# Shaping an antibody interface on nitrogen regulatory protein P-II

A glutamate near the start of a helix sits at the centre of this site on bacterial nitrogen regulatory protein P-II, surrounded by the loops of an antibody Fv. Every structure and binding change described here is computed, and none is confirmed by measurement.

Target sequence: MKKLEIIIQPEKLEALKTILDASNVSGIMISNIMGYGNQKGHKQFYRGAEYSVNLLPKIKVETVVEPEVAEPLIRKIVEEIKTGAYGDGKIFVYEVQDAVRIRTGERGSAAL

Starting Fv: VH: QVELVQSGAEVKKPGESLKISCKGSGYTDETFLIGWVRQAPGKGLEWMGIIRPSDSLTRYSPSFQGQVTISADKSISTAYLQWSSLKASDTAMYYCATWDSYTMALAYWGQGTLVTVSS VL: DIALTQPASVSGSPGQSITISCTGTSSDVLSKRHLSWYQQHPGKAPKLMIYDFNKRPSGVSNRFSGSKSGNTASLTISGLQAEDEADYYCSSTLMMQRIFVFGGGTKLTVL

Binder residues carry H: (heavy chain) or L: (light chain), and target residues have no prefix. Numbering is sequential along each chain. Each mutant is built on and compared with the current lead, initially the starting Fv.

## The heavy-chain edge near Pro67

Problem: H:Thr31 rests against Pro67 and Glu68, while H:Tyr102 lies against Arg75 and makes a backbone hydrogen bond to it. What is the net effect of H:Thr31→Asn + H:Tyr102→Val?

Solution: A predicted loss in binding, with no reliable bound arrangement. Losing either the threonine's methyl group or the tyrosine's ring could loosen the fit.

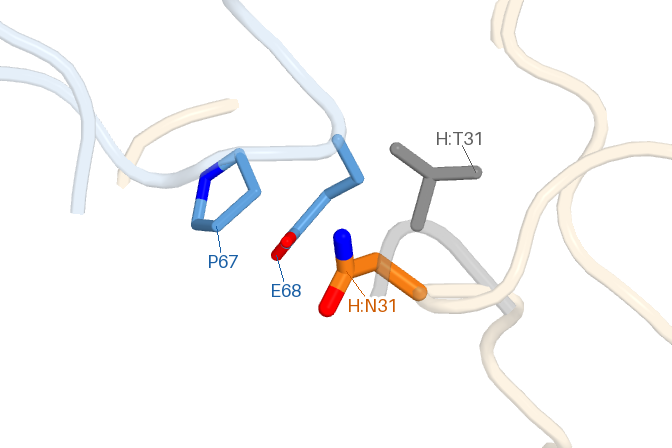
H:Thr31→Asn beside Pro67 and Glu68, with the old side chain gray, the new one orange and target residues blue. Each close-up shows one of several predicted models, with close polar atoms joined by dashes; a bond that most other predictions lack is treated as absent in the text.

Problem: Is H:Thr31→Ser alone, at that same contact with Pro67 and Glu68, an improvement?

Solution: No, it is a predicted step backward, and its placement is uncertain. Serine keeps the hydroxyl, which suggests that threonine's methyl group matters.

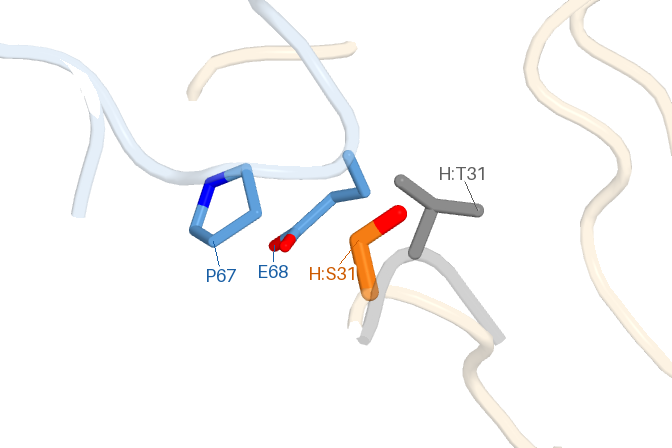
H:Thr31→Ser beside Pro67 and Glu68.

Problem: H:Glu30 forms a salt bridge with Lys2 and touches Pro67, near the like-charged Glu95. H:Trp99 leans on Glu68. How does H:Glu30→Lys + H:Trp99→Ile compare with the current lead?

Solution: Its predicted affinity falls short, and no dependable complex emerges. Lysine might suit Glu95 but would probably repel Lys2. The isoleucine's share cannot be separated.

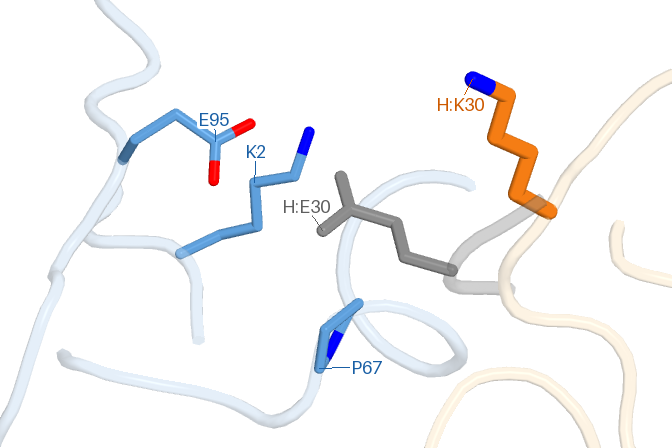
H:Glu30→Lys with Lys2, Pro67 and Glu95.

## Around Glu66 and Glu68

Problem: H:Trp99 meets Glu68, whereas L:Arg33 has no consistent target partner. Could H:Trp99→Thr + L:Arg33→Ser boost binding?

Solution: No, it is expected to reduce binding. The geometry is unresolved, but threonine may be too short to reach Glu68, and the serine could act indirectly.

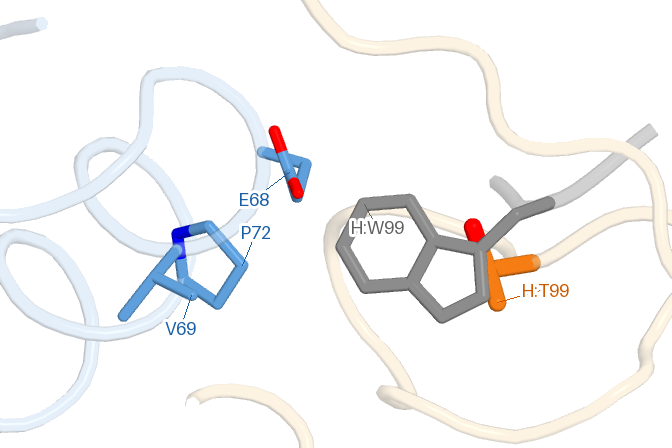
H:Trp99→Thr with Glu68, Val69 and Pro72.

Problem: H:Leu33 touches Glu68, and L:Met96 nestles against Val25, Val65 and Val69. Is H:Leu33→Lys + L:Met96→Asn a downgrade?

Solution: Yes, a predicted downgrade, without a trustworthy structure. Lysine may fit poorly despite its complementary charge, or the short asparagine may leave the valines uncovered.

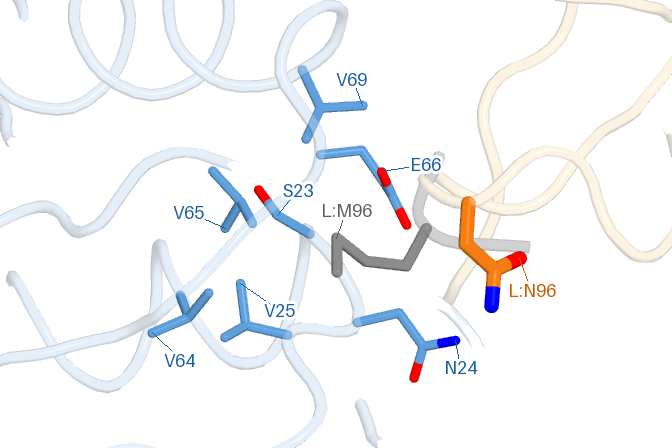
L:Met96→Asn, overlaid on the earlier design's pose, near residues including Val25, Val65 and Val69.

Problem: H:Arg52 forms salt bridges with both Glu66 and Glu68. What is the net effect of H:Arg52→Leu?

Solution: A net loss in predicted binding. The mutant cannot be placed reliably, but the likely cause is that leucine can pair with neither carboxylate.

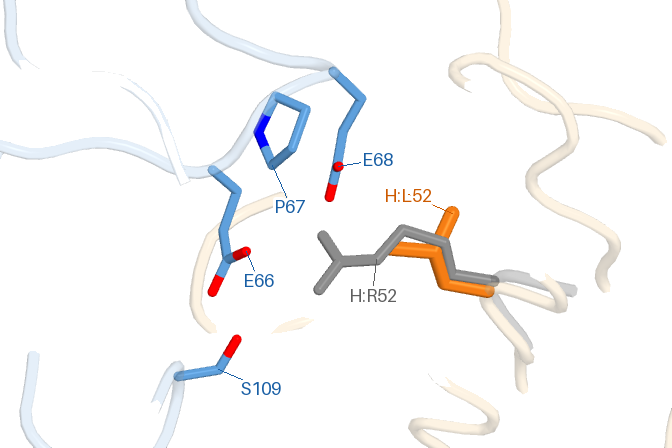
H:Arg52→Leu, overlaid on the earlier design's pose, with Glu66, Pro67, Glu68 and Ser109.

## The flanks at Lys2 and Lys76

Problem: H:Glu30 pairs with Lys2, while L:Ser31 only grazes Ala22. Is H:Glu30→Ile + L:Ser31→Phe an improvement?

Solution: No, it is computed to be a step backward, with no settled binding mode. Giving up the Lys2 salt bridge is a plausible cost, though the bulky phenylalanine may contribute.

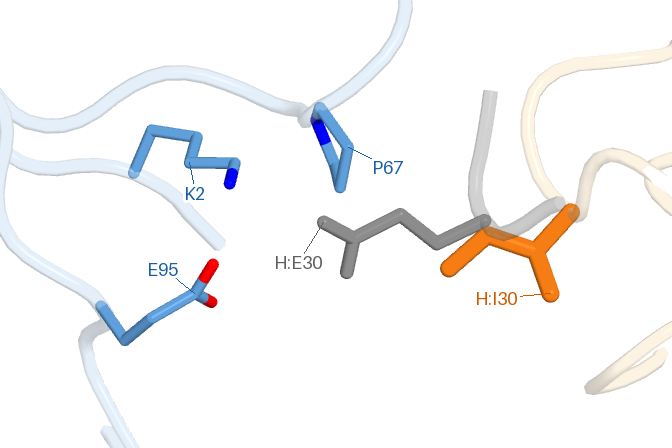
H:Glu30→Ile with Lys2, Pro67 and Glu95.

Problem: H:Ser101 sits against Glu68, and L:His34 makes no lasting target contact. How does H:Ser101→Lys + L:His34→Trp compare with the current lead?

Solution: It outperforms the lead in predicted affinity, and both swaps carry forward. H:Lys101 makes a backbone hydrogen bond to Arg75, L:Trp34 lies against Lys76, and L:Asp52 gains a salt bridge with Lys76. A broader hold on this helix probably helps, although neither swap can be credited alone.

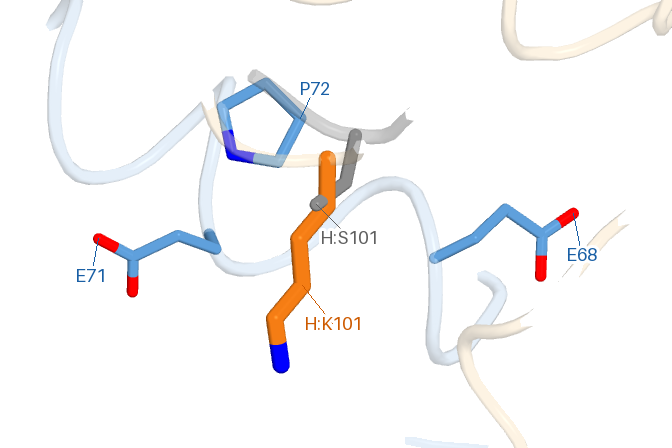
H:Ser101→Lys with Glu68, Glu71 and Pro72.

Problem: H:Glu30 reaches Lys2 and Pro67, and H:Leu33 contacts Glu68. Could H:Glu30→Asp + H:Leu33→Lys strengthen binding?

Solution: No, predicted binding drops sharply, leaving no credible pose. Aspartate keeps the charge but may not reach Lys2, and lysine may be costly to bury in the leucine's place.

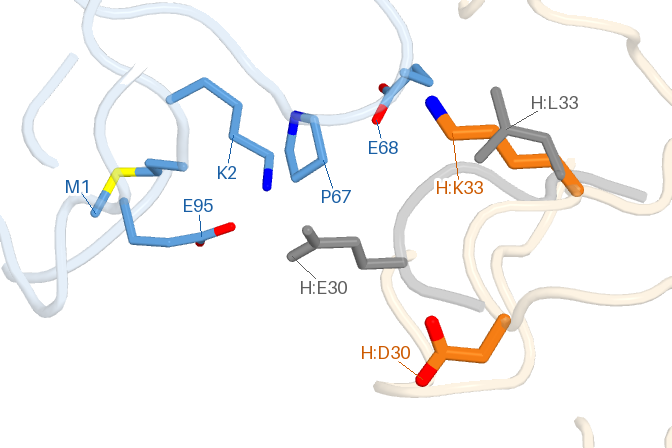
H:Glu30→Asp + H:Leu33→Lys, overlaid on the earlier design's pose, with Met1, Lys2, Pro67, Glu68 and Glu95.

Problem: L:Asp52 now pairs with Lys76, and L:Met95 covers Val69. Should L:Asp52→Tyr + L:Met95→Asp count as a downgrade?

Solution: Yes, the prediction is a downgrade, with uncertain contacts. One swap removes a charge partner and the other brings charge toward a nonpolar valine, so either could be responsible.

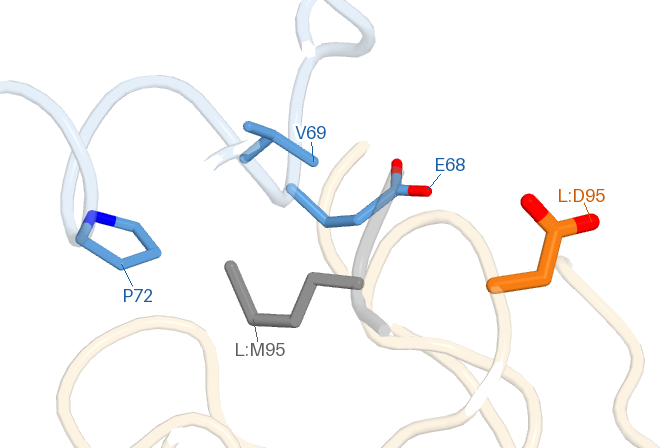
L:Met95→Asp, overlaid on the earlier design's pose, with Glu68, Val69 and Pro72.

## The CDR3 loops, from Asn24 to Glu68

Problem: L:Arg33 still lacks a steady partner, while L:Met96 touches Asn24, Val25, Val65 and Val69. What is the net effect of L:Arg33→Thr + L:Met96→Gln?

Solution: A predicted gain in binding, making this the current lead. L:Thr33 brushes Ala22. L:Gln96 contacts Asn24 and Val65 and hydrogen-bonds to the Glu66 backbone. Nearby, L:Lys32 gains a backbone hydrogen bond to Asn24, and L:Gln97 shifts its own Asn24 bond to that residue's backbone. The benefit could come from these bonds or from removing the arginine.

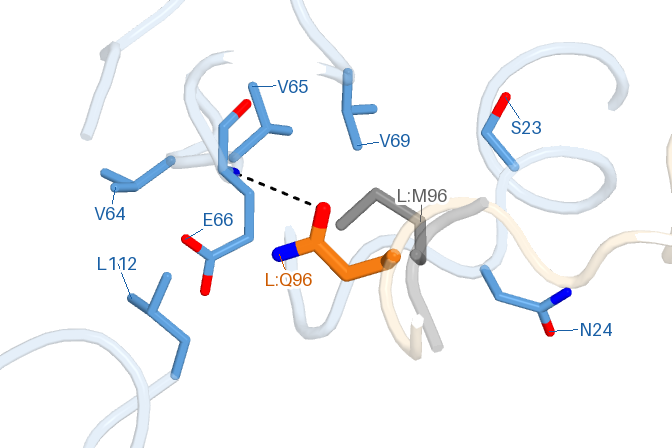
L:Met96→Gln near residues including Asn24, Val65, Glu66 and Val69.

Problem: L:Arg98 forms salt bridges with Glu66 and Glu68. Is L:Arg98→Tyr an improvement?

Solution: No, it is a modelled step backward. Tyrosine rests on Glu66 and hydrogen-bonds to Glu68, while the contacts of H:Leu57 with Ser109 and L:Lys32 with Asn24 disappear. A neutral hydroxyl seems a poor substitute for positive charge between these acids.

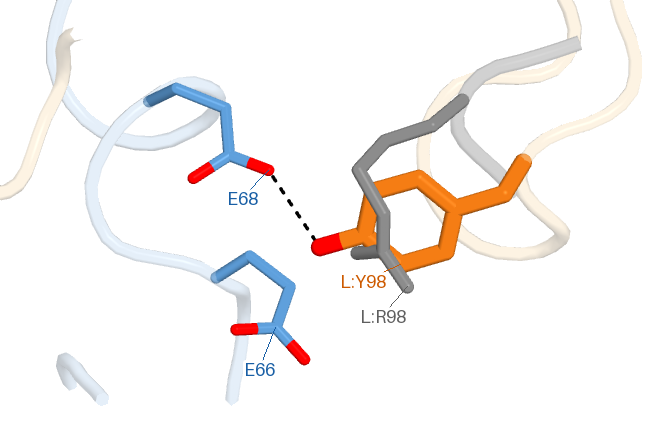
L:Arg98→Tyr with Glu66 and Glu68.

Problem: In the current lead, H:Trp99 no longer touches the target consistently. How does H:Trp99→Arg compare?

Solution: It surpasses the lead in predicted affinity and is kept. H:Arg99 lies against Glu68 and hydrogen-bonds to its backbone. L:Trp34 gains a hydrogen bond to Ser23, L:Asp52 settles against Lys76, and L:Leu94 meets Asn24, although H:Tyr102 loses its backbone bond to Arg75. A long, flexible hydrogen-bond donor apparently suits this acidic spot, even without a salt bridge.

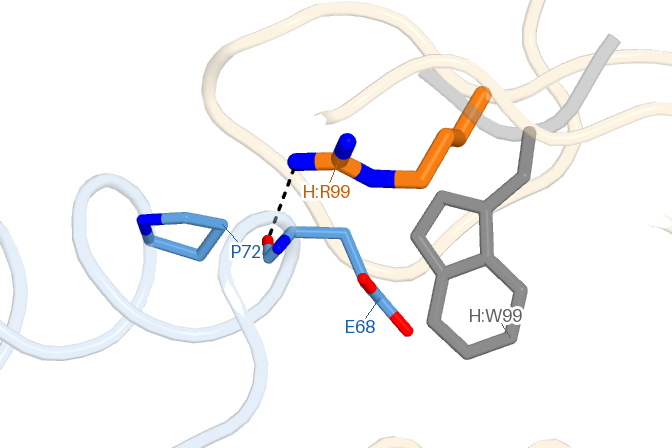
H:Trp99→Arg with Glu68 and Pro72.

Problem: L:Thr33 skims Ala22, while L:Gln96 touches Asn24, Val65 and Glu66 and bonds to the Glu66 backbone. Could L:Thr33→Ile + L:Gln96→Met boost binding?

Solution: Yes, it is predicted to, and both swaps are kept. L:Ile33 also just skims Ala22. L:Met96 retains those neighbours and adds Val69, while the bond to Glu66 and that of L:Gln97 to Asn24 are lost. Nonpolar packing may outweigh these losses, but L:33 changes alongside L:96 in both directions, so methionine's advantage over glutamine remains unproven.

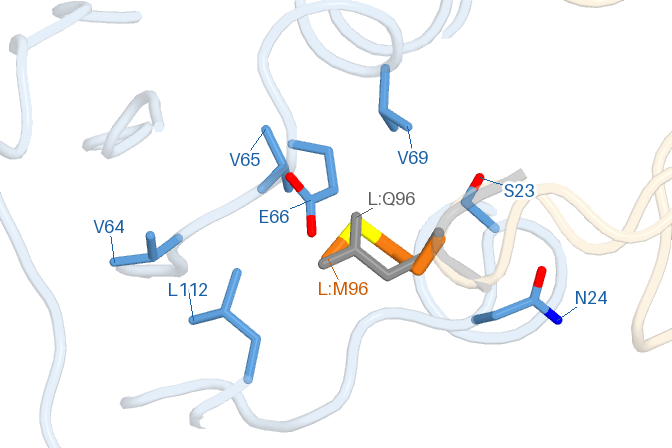
L:Gln96→Met near residues including Asn24, Val65, Glu66 and Val69.

Problem: H:Glu30 pairs with Lys2, and L:Arg98 with Glu66 and Glu68. Is H:Glu30→Asp + L:Arg98→Trp a downgrade?

Solution: Yes, a large predicted downgrade. H:Asp30 misses Lys2 and only grazes Glu68, while L:Trp98 lies against both glutamates without balancing their charge. H:Arg59 picks up a salt bridge with Glu66, apparently too little to replace those lost.

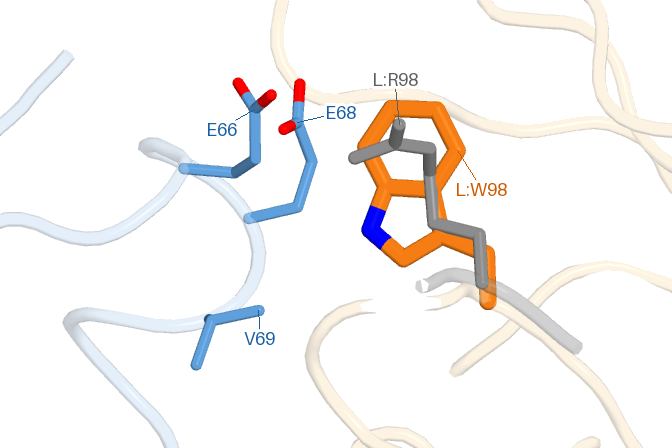
L:Arg98→Trp with Glu66, Glu68 and Val69.

## The whole interface

The best design of the series carries H:Trp99→Arg + H:Ser101→Lys + L:Arg33→Ile + L:His34→Trp. It is predicted to bind far better than the starting Fv, and its interface is modelled with confidence.

Final Fv: VH: QVELVQSGAEVKKPGESLKISCKGSGYTDETFLIGWVRQAPGKGLEWMGIIRPSDSLTRYSPSFQGQVTISADKSISTAYLQWSSLKASDTAMYYCATRDKYTMALAYWGQGTLVTVSS VL: DIALTQPASVSGSPGQSITISCTGTSSDVLSKIWLSWYQQHPGKAPKLMIYDFNKRPSGVSNRFSGSKSGNTASLTISGLQAEDEADYYCSSTLMMQRIFVFGGGTKLTVL

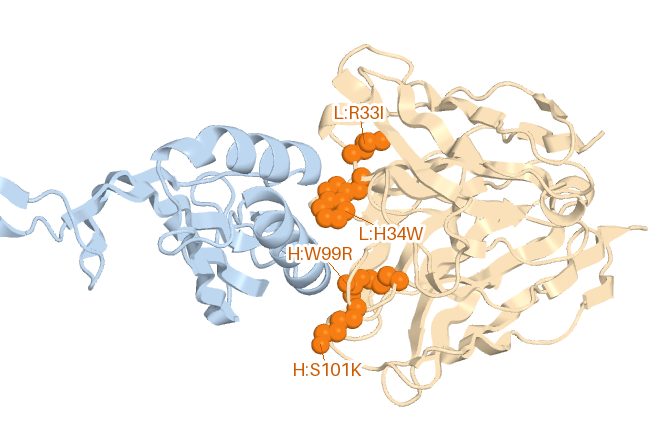
The final complex, with the target pale blue, the binder pale orange and side chains that differ from the start as orange spheres.

The predictions favor arginines around Glu66 and Glu68: H:Arg52 and L:Arg98 for salt bridges, and H:Arg99 for the Glu68 backbone. At the Pro67 edge they favor threonine at H:31 and, judging from paired swaps, a glutamate at H:30 long enough to reach Lys2.

Paired swaps also support L:Trp34 and L:Asp52 against Lys76, leucine at H:33, and long uncharged side chains at L:95 and L:96 near Val69 and Val65. H:Lys101 and L:Ile33 accompany predicted gains, but the final contacts do not explain their roles.

The predictions argue against replacing the salt-bridging arginines with neutral residues, shortening H:Glu30 or removing its negative charge, and introducing lysine at H:33 or aspartate at L:95.